Side-chain replacements in a minibinder against a cupin domain

A tyrosine on one strand of the target, a cupin type-2 domain-containing protein, presented its aromatic ring to the starting design, a 90-residue minibinder. Around it lay a short alanine-containing loop, several acidic residues and a loop bearing histidine, arginine and leucine. All structures and binding outcomes described here were computational estimates, and none was measured.

Target sequence: MKTRYQDIAAYETKDGSEIRELMHPRLHGDGAQSLAEALVHAGACTALHRHPITEEIYHFTQGGGMMQMDSEEFPVTTGDTVRIPPGTAHRVRNTGNIPMRILCACTPPYSHEDTELLE

Starting binder sequence: QRKRRLTRRQRRAVRIADEFRRRLKARSPEALEAITVDEVEAELKAFFRKNGVRLSAKAIRRFAEYLFLQVTFGTDRKMARDSARTIFRN

Modelled complex:
Amino acid sequence: MKTRYQDIAAYETKDGSEIRELMHPRLHGDGAQSLAEALVHAGACTALHRHPITEEIYHFTQGGGMMQMDSEEFPVTTGDTVRIPPGTAHRVRNTGNIPMRILCACTPPYSHEDTELLE
Amino acid sequence: QRKRRLTRRQRRAVRIADEFRRRLKARSPEALEAITVDEVEAELKAFFRKNGVRLSAKAIRRFAEYLFLQVTFGTDRKMARDSARTIFRN
Repeated sequence: MKTRYQDIAAYETKDGSEIRELMHPRLHGDGAQSLAEALVHAGACTALHRHPITEEIYHFTQGGGMMQMDSEEFPVTTGDTVRIPPGTAHRVRNTGNIPMRILCACTPPYSHEDTELLE
Repeated sequence: QRKRRLTRRQRRAVRIADEFRRRLKARSPEALEAITVDEVEAELKAFFRKNGVRLSAKAIRRFAEYLFLQVTFGTDRKMARDSARTIFRN
């Protein structure tokens, strides 16, 4: 199964980011994982949220800002990779002037039901 | 500038797709959990036809994928213009 970035329209998730679902078993056959690109506009901040069951890996492909994980806050920039264990509260703030783009891998696949907003 | 304006026909298609989104979102949680993107595509194609909208199979598939995700994973909101531009890209 192959998808093309240019064929995927973005939608907005609970946390306010724009998402392109690059591969997800609800759309693209079976699989243990999902991969999406999140776009966070300049000056925007995602809602604080957590996934009780799902582990995420963020890989930053464009832009940068500040990431919060539980009580810690740290800068992130293009090339950085962050593992977000299940149950970890997290959000990102785009402190730059260009869109922030993040590849988001989820295991098990992203689930609306497994996404809890905290603010 | 690189942003293309949507045509009148495309804007009408977006309005009709938004009505379909509202009807889809109104279904029970059980129905939404069970529905597949292929089913959404078939229903959307029929809904466009009923409303006199003619689109390529590719555009209908892109619409169906977007609507499926927006309803099942996303917030309850109208399609953004950039998303519509993607759907209508050749």

The binder's fourth helix made most of the contacts, running past target Asp7, Tyr11 and Leu27, with support from neighbouring helices and loops. Each variant carried one or two replacements in the running best, initially the starting design, and was compared with it.

1. Phe68Tyr added a hydroxyl to a fourth-helix ring that rested against target Arg26 and Leu27. The variant scored about level with the starting design and was not kept. Tyrosine touched the same two residues, suggesting that the ring supplied the useful surface and the hydroxyl was merely tolerated.

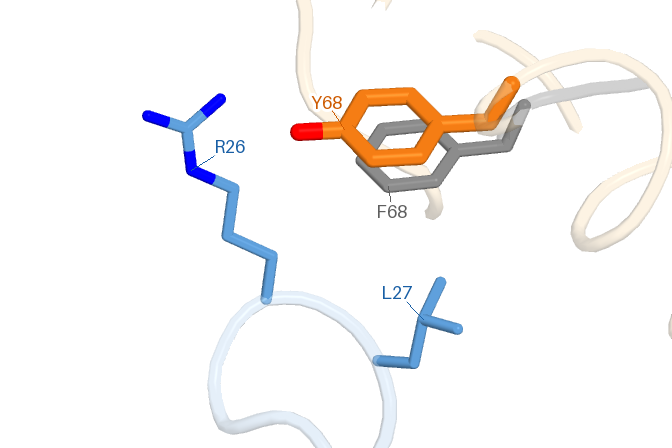
Phe68Tyr beside target Arg26 and Leu27, with the old side chain in gray, the new one in orange and target residues in blue. Throughout, dashed lines are the polar contacts of just the one model drawn; some don't hold up in repeat predictions, and the text doesn't count them.

2. Arg62Ala/Glu65Asp altered two fourth-helix residues: the arginine formed a salt bridge with target Asp7, and the glutamate touched target Leu27. Predicted binding was essentially unchanged, and the starting design stayed. Ala62 had no consistent partner, while Asp65 still reached Leu27. The salt bridge may have been dispensable, or the second replacement may have offset its loss.

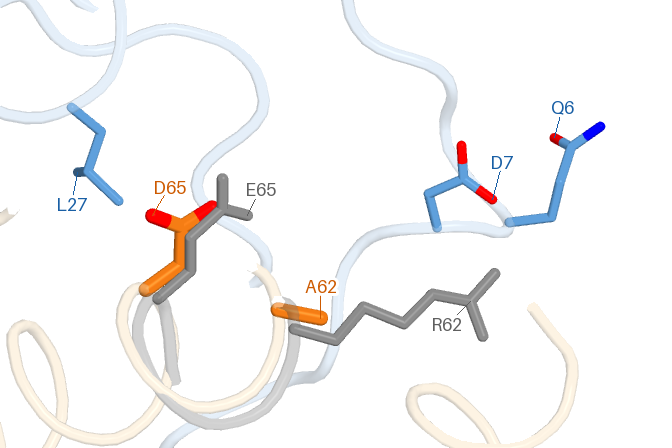
Arg62Ala/Glu65Asp with target Gln6, Asp7 and Leu27.

3. Glu65Asp/Arg89Glu again shortened the acid beside target Leu27, and reversed the charge of a residue in the binder's tail that touched target Gln6. Predicted binding was stronger, and this variant became the running best. Asp65 retained Leu27, Glu89 made no lasting contact, and the backbone of binder Phe73 gained a hydrogen bond to target Thr13. These contacts did not clearly explain the gain, and neither replacement could be credited alone.

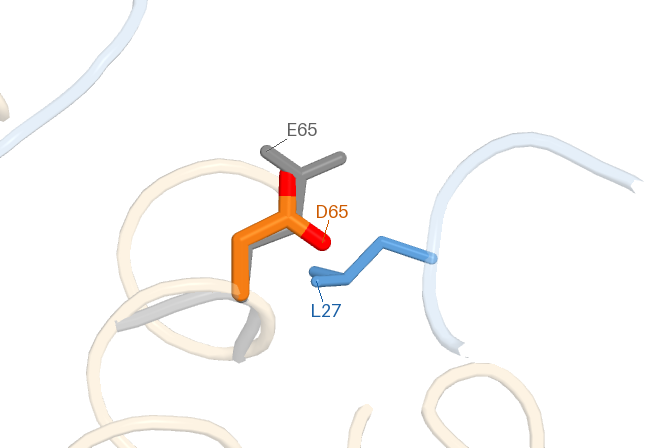
Glu65Asp beside target Leu27.

4. Leu32Glu placed an acid in the second helix, where leucine had only grazed target Arg26. The variant scored below the running best. Glu32 lay near target Glu113, as binder Glu33 already did, so added repulsion was a plausible cause. Binder Gln70 also lost its contacts with target Tyr11 and Glu12.

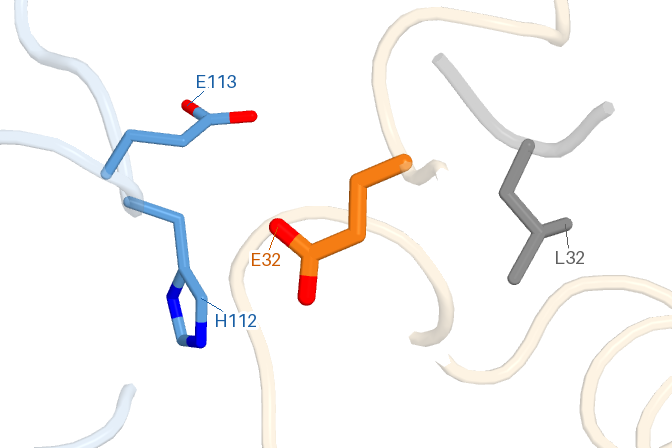
Leu32Glu with target His112 and Glu113.

5. Phe68Gln exchanged the ring lying against target Arg26 and Leu27 for a polar amide. The predicted effect was strongly negative, and the binder could no longer be placed reliably. Since tyrosine had been tolerated, this position probably needed a broad ring to cover the leucine and the aliphatic stem of the arginine.

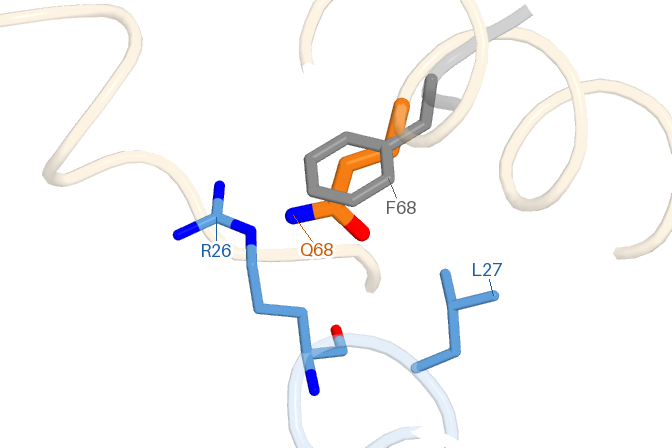
Phe68Gln with target Arg26 and Leu27.

6. Tyr66Leu/Thr86Val replaced a fourth-helix tyrosine spanning target Ala9, Ala10 and Tyr11, and a fifth-helix threonine touching target Ile8 and Ala9. Predicted binding was weaker. Leu66 reached only Ala9, Val86 touched Asp7 and Ala9, and binder Gln70 lost target Tyr11 and Glu12. Reduced coverage at position 66 may have contributed, although the two effects were not separated.

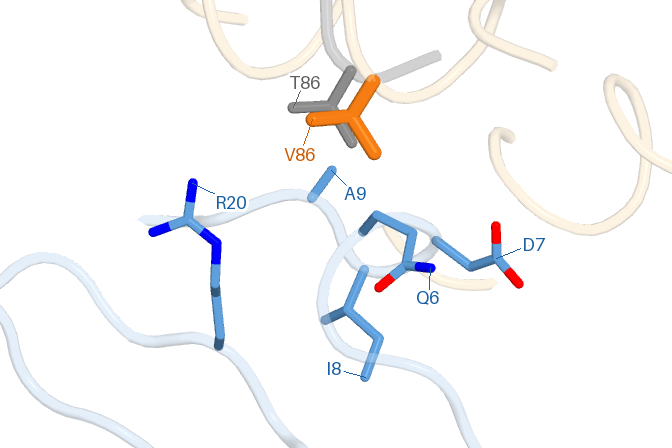
Thr86Val with target Gln6, Asp7, Ile8, Ala9 and Arg20.

7. Val37Asp/Phe73Val changed a third-helix valine touching target Leu27 and a fourth-helix ring set among target Tyr11, His24 and Tyr110. The variant scored far below the running best, with no dependable binding arrangement. Either a charge beside the leucine or the loss of bulk at position 73 could have been responsible.

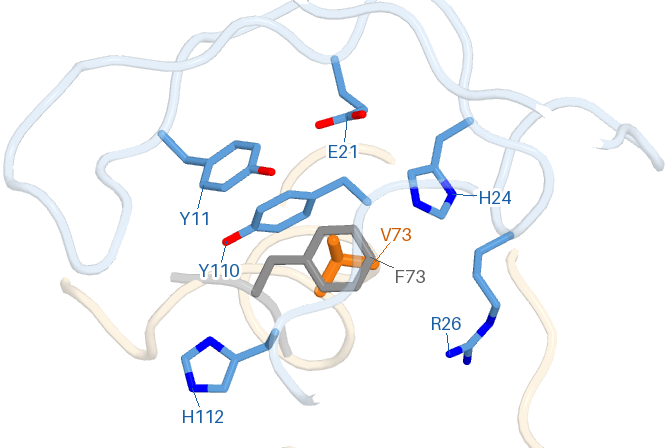
Phe73Val with target Tyr11, Glu21, His24, Arg26, Tyr110 and His112.

8. Phe73Tyr/Thr86Asp added a hydroxyl to the ring among target Tyr11, His24 and Tyr110, and put an acid in place of the threonine beside target Ile8 and Ala9. Predicted binding was much weaker. Tyr73 extended to target Ser111 and His112, and Asp86 formed a salt bridge with target Arg20, but the backbone hydrogen bonds at position 73 disappeared. Their loss, or the cost of stripping water from the new polar groups, may have outweighed the added contacts.

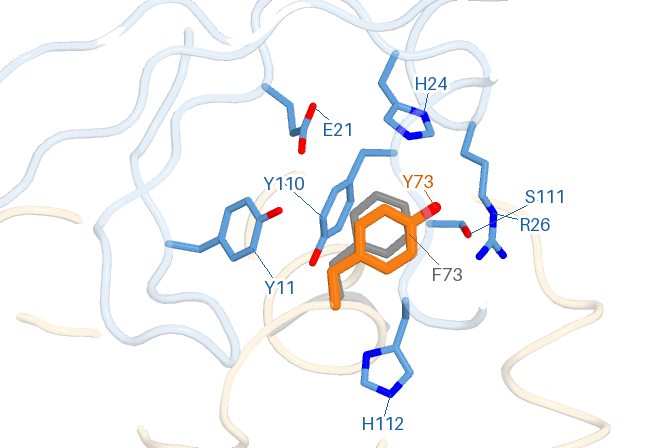
Phe73Tyr with target Tyr11, Glu21, His24, Tyr110, Ser111 and His112.

9. Tyr66Phe/Phe68Lys removed the hydroxyl from the ring over target Ala9 to Tyr11 and substituted lysine for the ring against target Arg26 and Leu27. The predicted effect was large and negative. The binder shifted, leaving Phe66 only brushing Ala9, while Lys68 touched Leu27 and hydrogen-bonded to the Arg26 backbone. Lysine may have suited this positively charged loop poorly, but either replacement could have moved the binder.

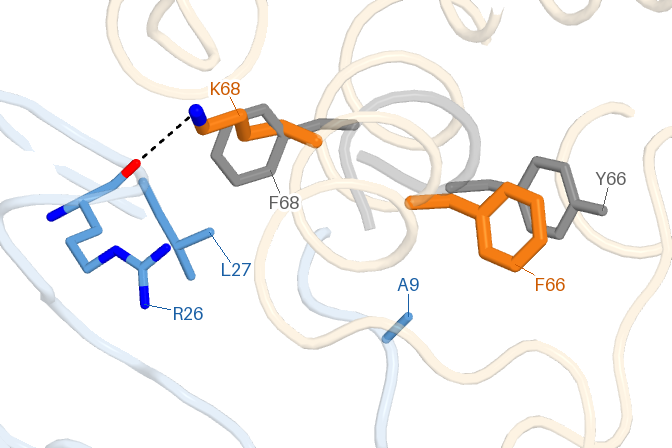
Tyr66Phe/Phe68Lys with target Ala9, Arg26 and Leu27, the old binder overlaid on the new pose.

10. Phe73Arg substituted a long cationic side chain for the ring among target Tyr11, His24 and Tyr110. The variant scored above the running best and took its place. Arg73 formed a salt bridge with target Glu21, hydrogen-bonded to Tyr11 and His24, and lay against Tyr11, Tyr110 and His112. The pocket was polar as well as aromatic, and arginine probably served both needs, its flat guanidinium group fitting among the rings while pairing with the acid.

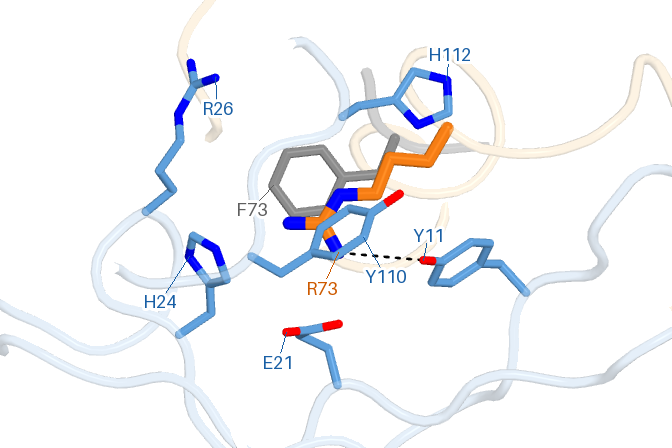
Phe73Arg with target Tyr11, Glu21, His24, Tyr110 and His112.

11. Thr75His/Ala80Arg changed two residues in the loop after the fourth helix. The threonine shared a backbone hydrogen bond with target Glu12 and touched Thr13 and Lys14, whereas the alanine scarcely reached Glu12. The predicted effect was neutral, and the pair was not adopted. His75 touched target Tyr11 and Thr13 and bonded to the Lys14 backbone, while Arg80 paired with target Glu18. These gains may simply have balanced the lost bond to Glu12.

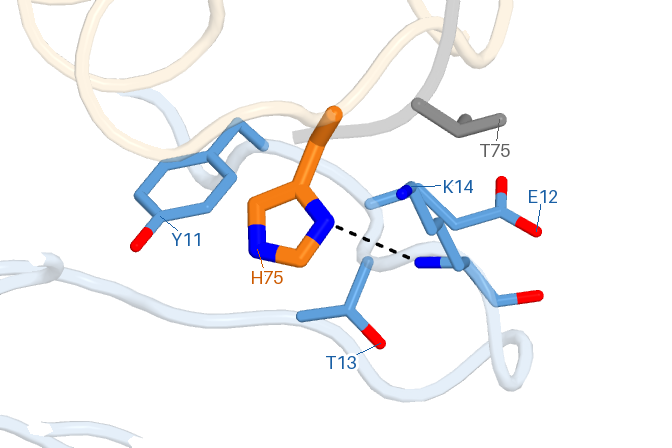
Thr75His with target Tyr11, Glu12, Thr13 and Lys14.

12. Arg73Tyr put a ring in place of the arginine that bonded to target Tyr11, Glu21 and His24. Predicted binding became much weaker. Tyrosine still touched the surrounding aromatic residues, but formed neither the salt bridge nor the hydrogen bonds. Filling the pocket was evidently less valuable than satisfying its polar groups.

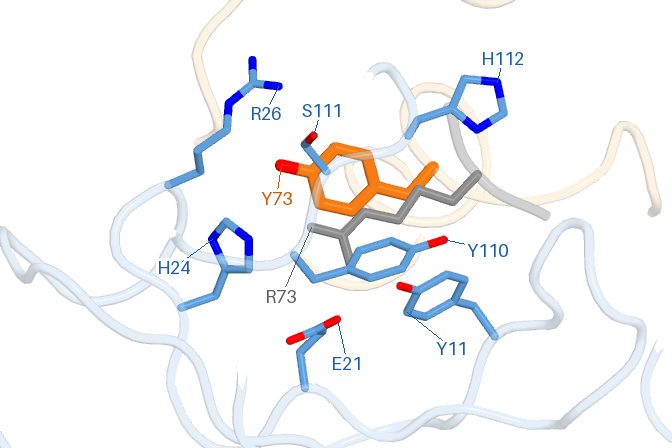
Arg73Tyr with target Tyr11, Glu21, His24, Tyr110, Ser111 and His112.

13. Arg73Ile/Thr75Gln replaced the same arginine, paired with target Glu21, and the loop threonine running along target Glu12 to Lys14. The variant scored far below the running best. In a shifted pose, Ile73 lay against Glu21, His24 and Arg26, and Gln75 had moved to target His112. Losing both the salt bridge and the backbone bond to Glu12 probably loosened this end of the interface.

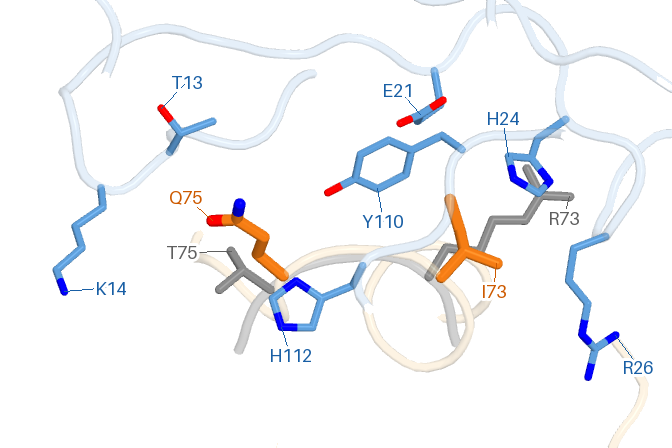
Arg73Ile/Thr75Gln with target Thr13, Lys14, Glu21, His24, Arg26 and His112, the old binder overlaid on the new pose.

14. Tyr66Phe, now alone, removed only the hydroxyl from the ring spanning target Ala9, Ala10 and Tyr11. The predicted effect was strongly negative. Phe66 lost Ala10, the pose shifted, and hydrogen bonds to the backbone of target Arg26 and Leu27 disappeared. The hydroxyl may have helped seat the binder, since leucine had also failed to reach Ala10, although no hydrogen bond from it to the target was identified.

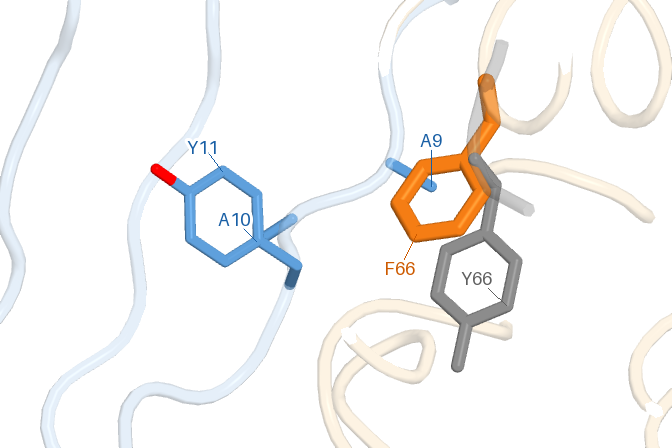
Tyr66Phe with target Ala9, Ala10 and Tyr11.

15. Leu69Pro altered a central fourth-helix residue that touched target Tyr11, Glu21 and Leu27. Predicted binding was far weaker, and no trustworthy pose emerged. Proline lacks the amide hydrogen needed within a helix, so it probably distorted the main binding element while also removing a hydrophobic contact.

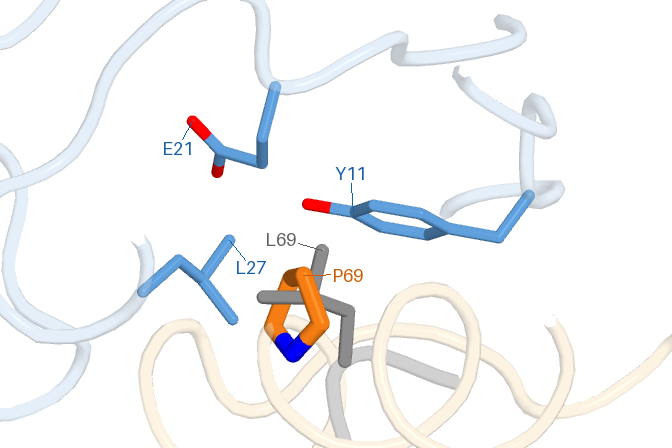
Leu69Pro with target Tyr11, Glu21 and Leu27.

16. Arg62Gln/Arg73Ala removed the arginines paired with target Asp7 and Glu21, respectively. The variant fell far below the running best. Gln62 bonded to the Asp7 backbone, while Ala73 touched target Tyr11 and made a backbone bond to Thr13, leaving Glu21 without its partner. Position 73 was the likelier cause, since an earlier variant had tolerated the loss of Arg62.

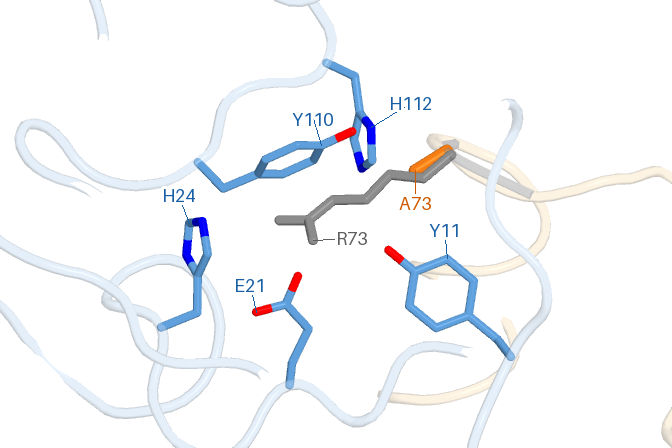
Arg73Ala with target Tyr11, Glu21, His24, Tyr110 and His112.

17. Gln70Arg lengthened a fourth-helix residue that lay against target Tyr11 and hydrogen-bonded to the Glu12 backbone. The predicted effect was sharply negative. Arg70 found no stable partner, and binder Arg73 lost its hydrogen bond to Tyr11. Glutamine's length and neutral amide apparently matched the strand backbone in a way that arginine could not, despite the nearby acid.

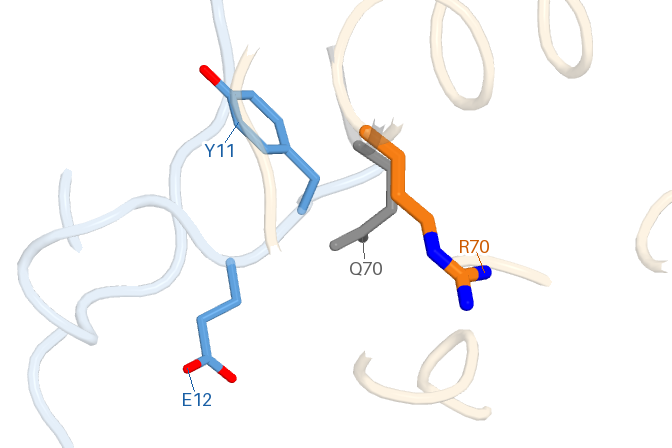
Gln70Arg with target Tyr11 and Glu12.

18. Val37Thr/Arg62Tyr made the valine beside target Leu27 more polar and replaced the arginine paired with target Asp7. Predicted binding was much weaker, and the binder's position became uncertain. Both variants with a polar residue at position 37 had now behaved this way, suggesting a need for a nonpolar side chain, but each carried a second replacement.

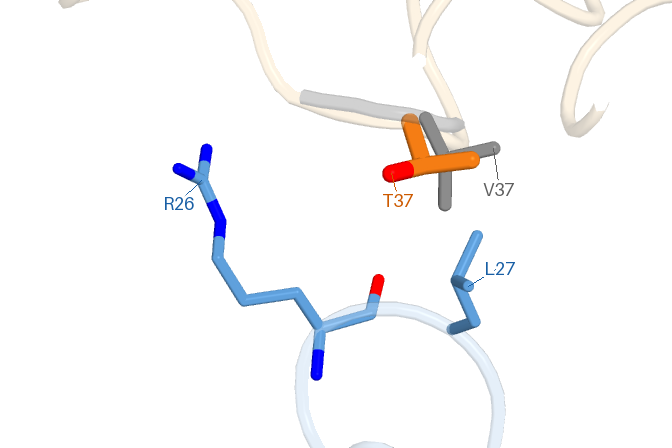
Val37Thr with target Arg26 and Leu27, the variant overlaid on the earlier design's pose.

19. Ala80Val enlarged a loop residue that made only glancing contact with target Glu12. The variant scored far below the running best. Valine's contact was equally marginal, and binder Arg73 lost target His112, which hardly explained so large an effect. Branching close to the backbone may have strained the loop, given that a variant with arginine here had been tolerated.

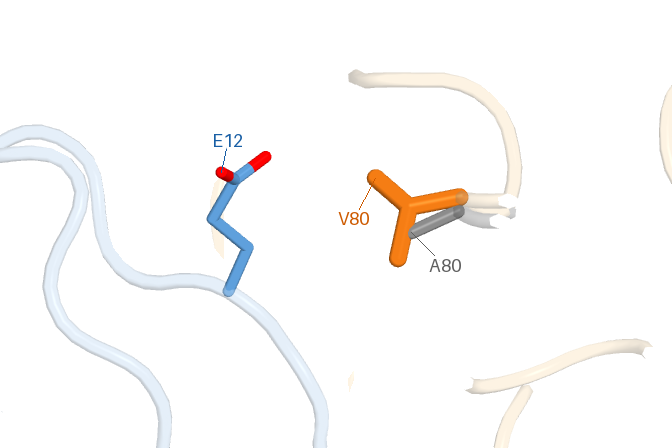
Ala80Val beside target Glu12.

The best design overall was variant 10, which carried Glu65Asp/Phe73Arg/Arg89Glu. It scored far above the starting design, and its interface was predicted with confidence.

Final binder sequence: QRKRRLTRRQRRAVRIADEFRRRLKARSPEALEAITVDEVEAELKAFFRKNGVRLSAKAIRRFADYLFLQVTRGTDRKMARDSARTIFEN

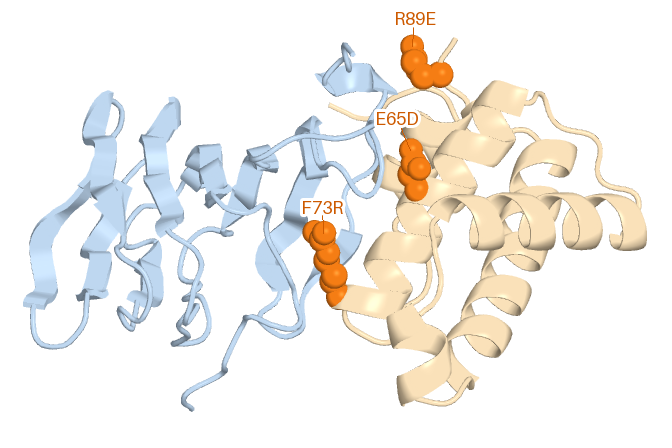
The whole final complex, with the target in pale blue, the binder in pale orange and side chains that differ from the start as orange spheres.

Taken together, the predictions favored a binder carried by an intact fourth helix, with arginine at position 73 to pair with target Glu21 and hydrogen-bond to Tyr11 and His24. Along target Ala9 to Glu12, they favored tyrosine at binder position 66 and glutamine at 70. Around target Leu27, they favored an aromatic ring at binder position 68, leucine at 69 and, less certainly, valine at 37. Asp65 and Glu89 were favored as a pair, while the salt bridge to target Asp7 appeared less important. The predictions argued against proline in the main helix, another acid near target Glu113, valine at binder position 80, and trading the well-placed polar groups at 66, 70 and 73 for side chains that merely occupied the space.